Engineer: The binder covers a patch of helix and strand on uracil phosphoribosyltransferase from Sar.

The target sequence is: MQTAVEQNPRASLFSTRGTTALLRIVRDKRTPQKEYASAADRLCHLLAEEALASIVSDDEVSDVETPCGRARMSGGRHVDTSNMCVVDIMRSGAILMEAVRKLAPDIKTAKILIQRDEATALPCLMYSKLPPNIADYHHVLLCDPMLATGGSACAAIDVLKLAGVAPEKILFANVISCPEGLRRVAEHAQEVRILTTAVDDHLDERKFIIPGLGDFGDRYYGTSGYQEGHWGELCVP

The starting minibinder, 75 residues long, is: GLSREERDEEIQRIIINLLFKANHKFDEFKRGEVSAEDAIEYLRSLIPRVREYNPSDTKIIDMIRDKIEEVEAAQ

Computed backbone of the complex, before any changes:
């Protein structure tokens, strides 16, 4: 918990042998789109399970009756998803949101589209659709696979706060983060918790996470700048 | 023709984008790219624009005022 805690005390690193193996596949620039999407779905499944287990902060100690007796269980509280909303920071947030929806088909969903002005870097809210009673939910799971500058994350958090969501009810889940984004969220909304599968070194001048994996959405969906098996510039053989 | 719900959503989106402008200017101040005086002037200019769209707003105006106070305290 070194780098994440140093940048944001409410951030947690979810790194296992399984998440690391899947990260190798999605990081590799040669991974073709079909294999990328498959590995990303598996990684987001693992992250979704951990996010749902983590969003309730208190432990439960109780007995579970088995066919062969009783097991005294501590931790890992059963999560009631009927009191939750999952939020897609569009477009790529849908990848993690859909993994959550497979685990909790009755969970309510929200979508927020924020685009940056190319000249000014100003974020602009283009579209939002939230459940009208979102302020009443016990937990809100905010989804975006990449926490880079933190601009989109902070903008989405503000949309939720203005809709009445208490920041301490928000868990922000992402695949890859970096120190700048972790620090920005901590400064903007210190009560928001973060769960990330990797903390990478820094941002480049284009604000891409380094070493990162390129653009998560373009690699997953096969869009803008995508070349078969390569993202961005053509690789010289 | 927008419905009443569609107009309310449009208005809310517009004033949220005014808040995003405030946050952006505040970030420029934090990075040393604008003076405290210029930041405060810009932030104050946003308040009547919010009121123009929603005269009864208190949440966004209060958030903008909090930013002004932070800039003032940093001088």
């Amino acid at each position: 918990m070194q780098t994440a805690v140093e940048q944001n005390p409410r951030a947690s690193l979810f790194s296992t042998r399984g998440t690391t193996a899947l990260l190798r596949i999605v990081r590799d620039k040669r991974t073709p789109q079909k294999e990328y999407a498959s590995a990303a779905d598996r990684l987001c499944h693992l992250l979704a399970e951990e996010a749902l287990a983590s969003i309730v902060s208190d432990d439960e100690v109780s007995d579970v009756e088995t066919p062969c007796g009783r097991a005294r269980m501590s931790g890992g509280r059963h999560v009631d998803t009927s009191n939750m909303c999952v939020v897609d920071i569009m477009r790529s947030g849908a990848i993690l949101m859909e993994a959550v929806r497979k685990l909790a088909p009755d969970i309510k969903t929200a979508k927020i589209l924020i685009q940056r002005d190319e000249a000014t870097a100003l974020p602009c809210l283009m579209y939002s659709k939230l459940p009208p009673n979102i302020a009443d939910y016990h937990h809100v799971l905010l989804c975006d696979p990449m926490l880079a500058t933190g601009g989109s994350a902070c903008a989405a958090i503000d949309v939720l706060k203005l809709a009445g969501v208490a920041p301490e009810k928000i868990l922000f889940a992402n695949v890859i983060s970096c120190p700048e984004g972790l620090r920005r969220v901590a400064e903007h909304a210190q009560e928001v918790r973060i769960l990330t599968t990797a903390v990478d070194d820094h941002l480049d001048e284009r604000k891409f996470i380094i070493p990162g994996l390129g653009d998560f959405g373009d690699r997953y969906y096969g869009t803008s700048g995508y070349q078969e098996g390569h993202w961005g510039e053509l690789c010289v053989p | 023709g927008l419905s009443r719900e569609e107009r309310d959503e449009e208005i809310q989106r517009i004033i949220i984008n005014l808040l995003f402008k405030a946050n952006h200017k505040f970030d420029e101040f934090k990075r040393g790219e604008v003076s405290a005086e210029d930041a405060i002037e810009y932030l104050r200019s946003l308040i009547p624009r919010v009121r123009e769209y929603n005269p009864s707003d208190t949440k966004i105006i209060d958030m903008i005022r909090d930013k002004i106070e932070e800039v003032e305290a940093a001088q």

How do they meet?

Analyst: Mostly through the binder's first helix. Its Ile16 and Phe20 lie against a largely nonpolar surface including target Leu125, while its Asn23 and Asp27 engage target Asp158 and Arg184. The binder's third helix reaches target Leu162. All structures and binding outcomes here are predictions from modelled complexes, not measurements.

Engineer: In the first trial, does p.Asn17Lys with p.Asp27Gln reduce affinity?

Analyst: Yes, predicted affinity falls sharply. Binder Asn17 hydrogen-bonds to the backbone of target Leu125, whereas lysine finds no steady partner. Gln27 still touches target Arg184 but, being neutral, loses the salt bridge. Either loss could matter.

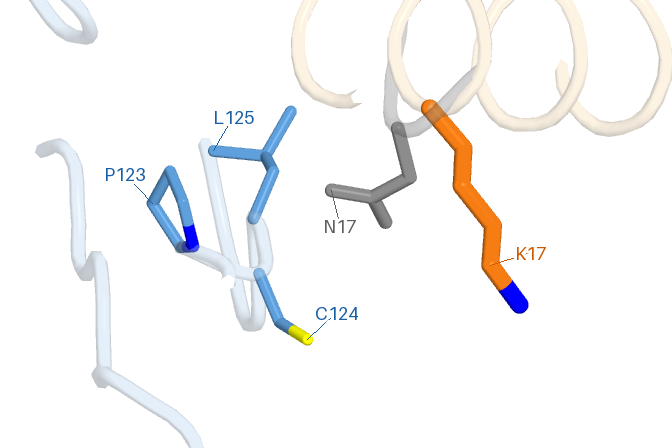
Close-up of p.Asn17Lys by target Pro123, Cys124 and Leu125, with the old side chain gray, the new one orange and target residues blue. Throughout, dashed lines are the polar contacts of just the one model drawn; the text goes by what most predictions agree on, which may be fewer bonds.

Engineer: What is the net effect of p.Glu5Lys with p.His24Glu?

Analyst: A predicted loss in binding. Glu24 keeps contact with target Leu122 but lacks histidine's hydrogen bond to the target's Thr120 backbone. Lys5 puts a positive charge near target Lys129, which may repel it.

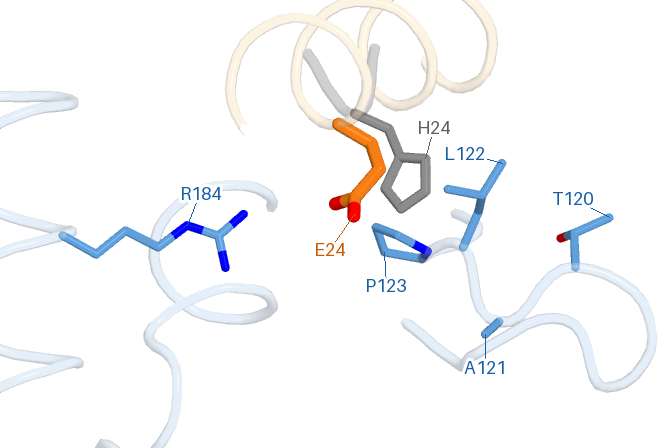
The p.His24Glu site, with target Thr120, Ala121, Leu122, Pro123 and Arg184.

Engineer: How do you rate p.Ile16Thr, p.Phe20Leu and p.Asn23Tyr together?

Analyst: Most likely harmful to predicted binding. Thr16 keeps isoleucine's partners, but the smaller Leu20 no longer reaches target Pro123, Cys124 and Leu125. Tyr23 leans on target Asp158 without asparagine's hydrogen bond, and the salt bridge to target Arg184 disappears. New hydrogen bonds elsewhere apparently don't compensate.

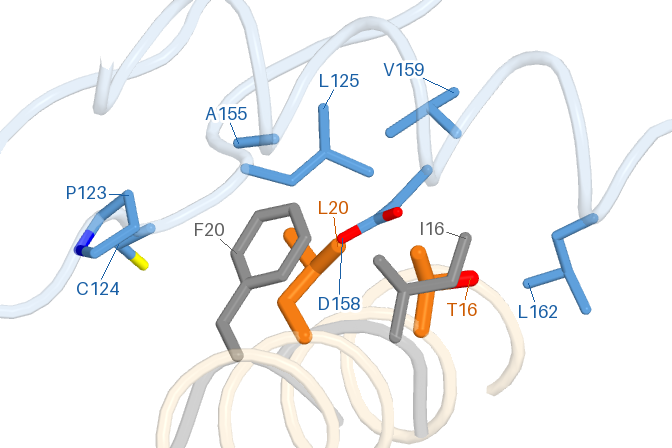
Mutations p.Phe20Leu and p.Ile16Thr, with target residues including Leu125, Ala155 and Leu162.

Engineer: Does combining p.Leu19Glu, p.Phe20Met, p.Asp27Glu and p.Met63Phe weaken binding?

Analyst: Yes, greatly, by prediction. The binder has no reliable placement, so new contacts can't be read. Replacing binder Leu19 with an acid beside target Asp158 is a plausible cause, as is losing the Phe20 ring.

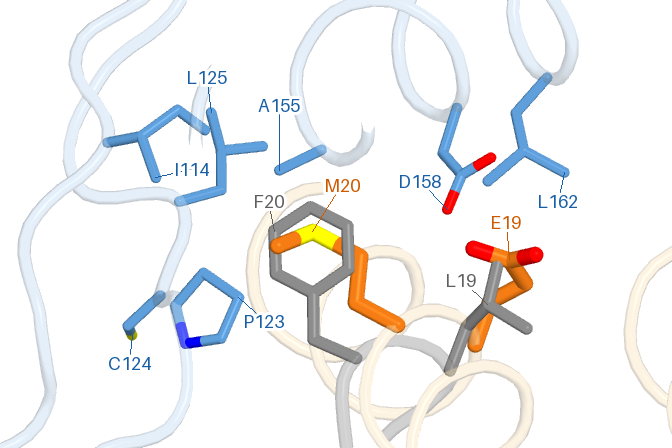
Mutations p.Phe20Met and p.Leu19Glu, with target residues including Leu125, Ala155 and Asp158.

Engineer: What is the net result of p.Asp27Glu with p.Glu70Lys?

Analyst: A predicted gain, and this becomes the working design. Glu27, one carbon longer than aspartate, keeps the salt bridge to target Arg184 and also rests against that residue. Position 70 has no steady target contact either way, so the longer acid is the likelier explanation, though it isn't isolated.

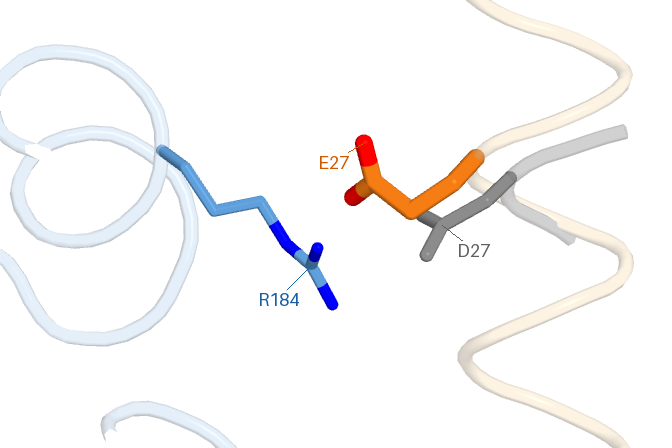
The p.Asp27Glu site beside target Arg184.

Engineer: Rate p.Lys21Ala, p.Arg31Asn and p.Met63Phe on that design.

Analyst: Very harmful to modelled binding. Ala21 still touches target Leu122, position 31 stays unengaged, and Phe63 meets target Leu162, which methionine only grazes. Elsewhere, binder Arg13 loses target Met126, and binder His24 loses its hydrogen bond. The bulky ring may shift the binder, but the contacts don't settle it.

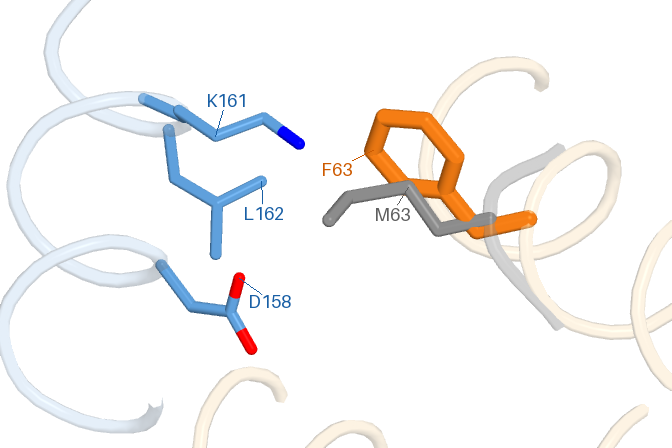
The p.Met63Phe site, with target Asp158, Lys161 and Leu162.

Engineer: Do p.Ile16Trp, p.Phe20Tyr and p.Asn23Tyr lower affinity?

Analyst: Yes, predicted affinity drops steeply, and no dependable complex emerges. All three enlarge side chains already touching the target, at Leu125 for binder Ile16 and Phe20, and at Asp158 for Asn23. Crowding is a reasonable guess.

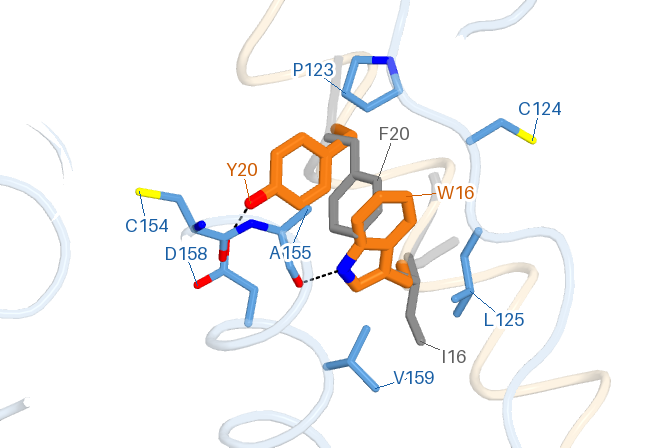
Mutations p.Phe20Tyr and p.Ile16Trp, with target residues including Leu125, Ala155 and Val159.

Engineer: What is the net effect of p.Arg13Leu, p.Ile16Phe, p.Leu19Ile and p.Lys59Leu?

Analyst: A large predicted loss, with the binder's position uncertain. The original residues cover target Leu125, Met126, Asp158 and Leu162. Making them more hydrophobic overall doesn't help, perhaps because shape matters as much as greasiness.

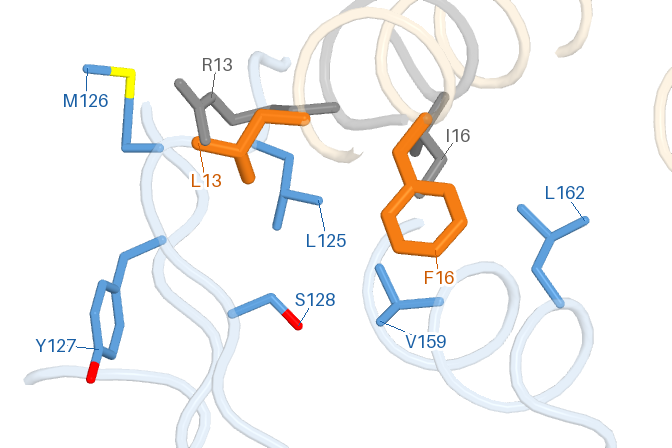
Mutations p.Arg13Leu and p.Ile16Phe, with target residues including Leu125, Met126 and Leu162.

Engineer: How would you rate p.Gln12Arg with p.Asp57Glu?

Analyst: Most likely neutral for predicted binding, so neither is kept. Arg12 just brushes target Leu162, where glutamine has no steady contact. Binder position 57, in a loop, stays unengaged with either acid.

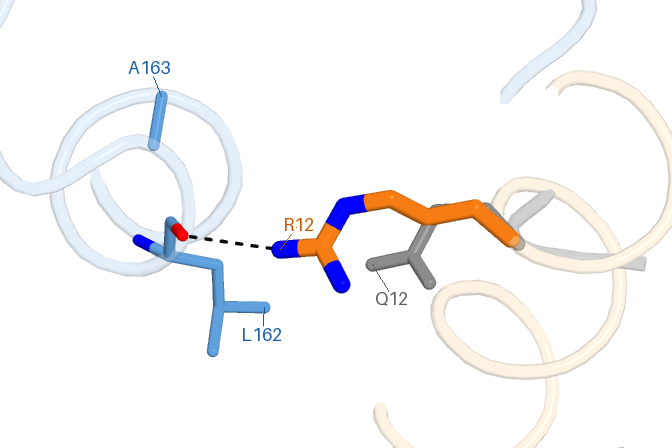
The p.Gln12Arg site, with target Leu162 and Ala163.

Engineer: Does the set p.Leu18Met, p.His24Glu and p.Asp57Glu reduce affinity?

Analyst: No, predicted affinity rises, and all three enter the working design. Positions 18 and 57 make no steady target contact. Glu24 gives up the hydrogen bond to target Thr120 but lies against target Leu122 and Pro123, and joins binder Glu27 in pairing with target Arg184. That bridge is absent when p.His24Glu accompanies p.Glu5Lys in the second trial, so its value seems to depend on context.

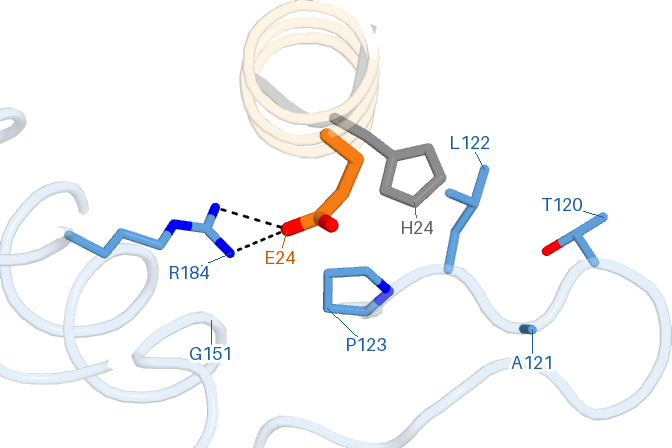
The p.His24Glu site, with target residues including Leu122, Pro123 and Arg184.

Engineer: What is the net outcome of p.Phe20Ile, p.Lys30Tyr, p.Ile60Tyr and p.Met63Asp?

Analyst: A heavy loss in predicted binding. Ile20 cannot match the ring's reach to target Cys124 and Leu125. Tyr30 trades a salt bridge with target Glu187 for contact with target Arg183. Tyr60 still meets target Leu162, but Asp63 brings a negative charge close to target Asp158. Several of these could contribute.

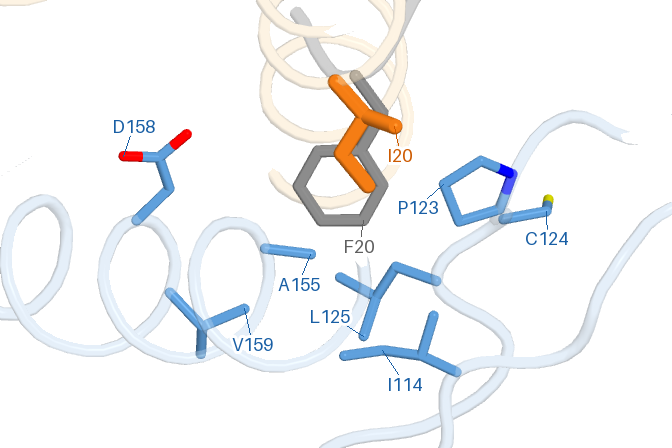
The p.Phe20Ile site, with target residues including Pro123, Cys124, Leu125 and Ala155.

Engineer: Rate p.Leu19Lys with p.Ile60Leu.

Analyst: Strongly harmful to computed binding. Lys19 adds a salt bridge with target Asp158, but Leu60 loses isoleucine's contact with target Leu162. Binder Arg13 also leaves target Leu125 and Met126, and binder Phe20 leaves target Cys124. An attractive charge pair evidently can't make up for disturbed packing.

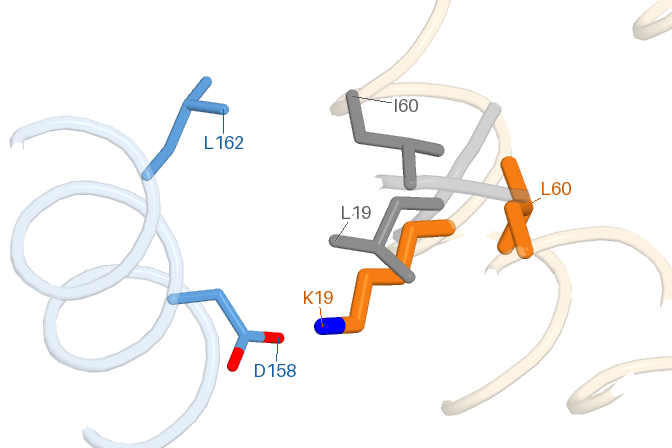
Mutations p.Leu19Lys and p.Ile60Leu, with target Asp158 and Leu162.

Engineer: Does p.Gln12Arg with p.Gln75Ala cost affinity?

Analyst: No, predicted affinity holds steady, and the working design stands. Arg12 again only skims target Leu162, and the binder's terminal residue has no steady target contact as glutamine or alanine.

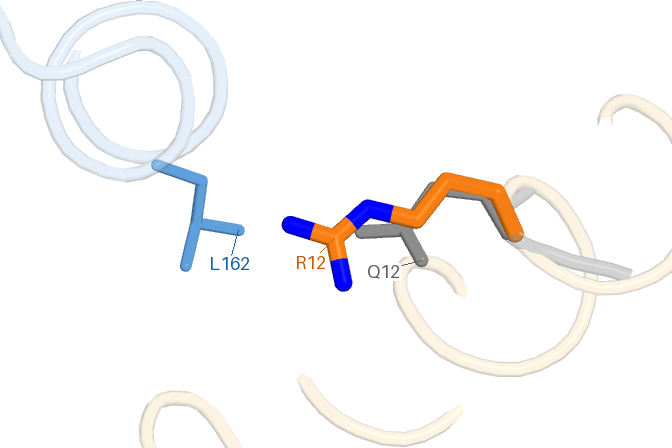
The p.Gln12Arg site near target Leu162.

Engineer: What is the net effect of p.Arg13Glu, p.Leu19Gln and p.Glu27Asp?

Analyst: A large predicted loss, with no trustworthy binding arrangement. The mutations reverse the charge beside target Leu125 and Met126, make the residue against target Asp158 polar, and shorten the acid at target Arg184. Their shares can't be separated.

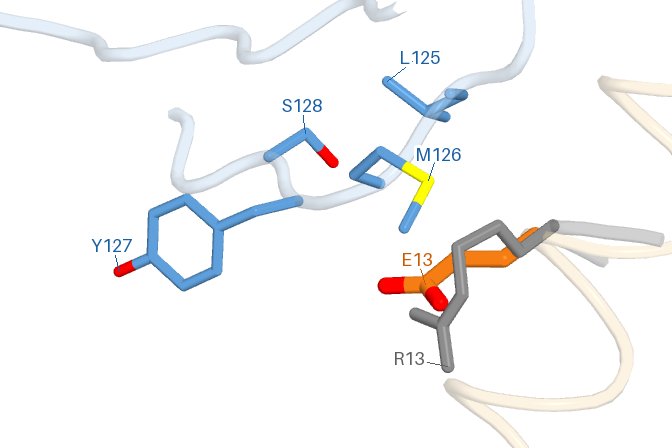
The p.Arg13Glu site, with target Leu125, Met126, Tyr127 and Ser128.

Engineer: How do p.Leu19Tyr and p.Lys21Arg rate?

Analyst: Very harmful to predicted binding. Tyr19 stays against target Asp158, while Arg21 has less contact with target Leu122 than lysine does. Binder Glu5 and Glu9 gain salt bridges to target Lys129, but binder Glu24 loses target Pro123 and Arg184. This suggests the helix shifts, trading away more useful contacts.

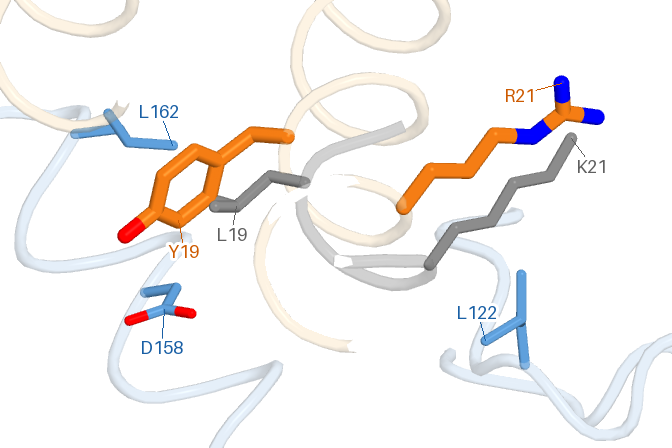
Mutations p.Leu19Tyr and p.Lys21Arg, with target Leu122, Asp158 and Leu162.

Engineer: Do p.Glu5Lys, p.Lys21Ala, p.Glu28Lys and p.Pro48Arg reduce affinity?

Analyst: No, predicted affinity increases, and all four are kept. The contacts don't explain it. Ala21 only grazes target Leu122, the other three have no steady target partner, and binder Arg13 and Asn17 each lose some packing. Removing a proline from the binder's second helix might stabilize it, or the more positive overall charge might help. Both p.Glu5Lys and p.Lys21Ala also appear in losing sets, so neither can be judged alone.

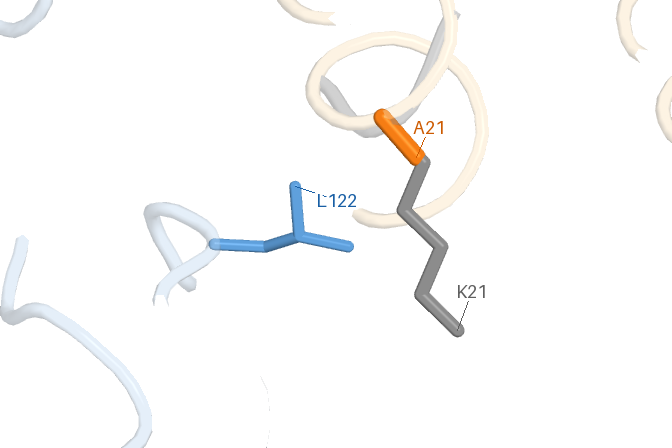
The p.Lys21Ala site beside target Leu122.

Engineer: Which design is best overall?

Analyst: That one, with a confidently modelled interface and far better predicted binding than the start. It carries p.Glu5Lys, p.Leu18Met, p.Lys21Ala, p.His24Glu, p.Asp27Glu, p.Glu28Lys, p.Pro48Arg, p.Asp57Glu and p.Glu70Lys.

Its sequence is: GLSRKERDEEIQRIIINMLFAANEKFEKFKRGEVSAEDAIEYLRSLIRRVREYNPSETKIIDMIRDKIEKVEAAQ

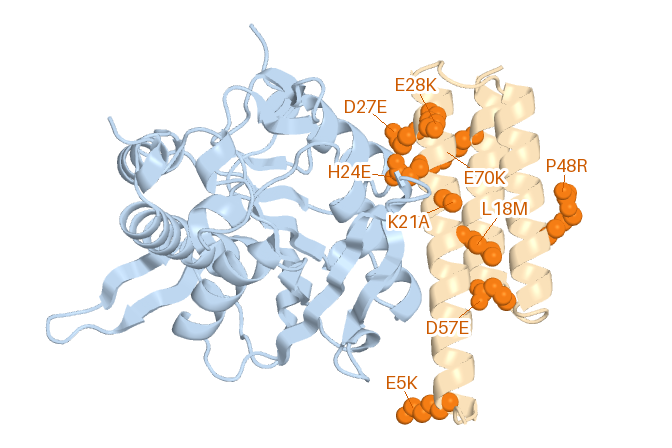
The whole final complex, with the target pale blue, the binder pale orange and side chains that differ from the start as orange spheres.

Engineer: So what does this target want from a binder?

Analyst: The predictions favor a closely fitted nonpolar center. Binder Phe20 spans target Pro123, Cys124, Leu125 and Ala155, flanked by binder Ile16 and Leu19, while binder Ile60 and Met63 cover target Leu162. Every set altering any of these fares worse, although none is changed alone.

Around that center, they favor binder Arg13 against target Leu125, and short amides at 17 and 23 for hydrogen bonds to the target's Leu125 backbone and Asp158. Glutamates at 24 and 27 suit target Arg184. Lysines at 30 and 59 pair with target Glu187 and the target's Lys161 backbone, respectively.

They disfavor extra bulk in the center, smaller replacements for the Phe20 ring, acids near target Asp158, and new salt bridges gained at the expense of existing packing.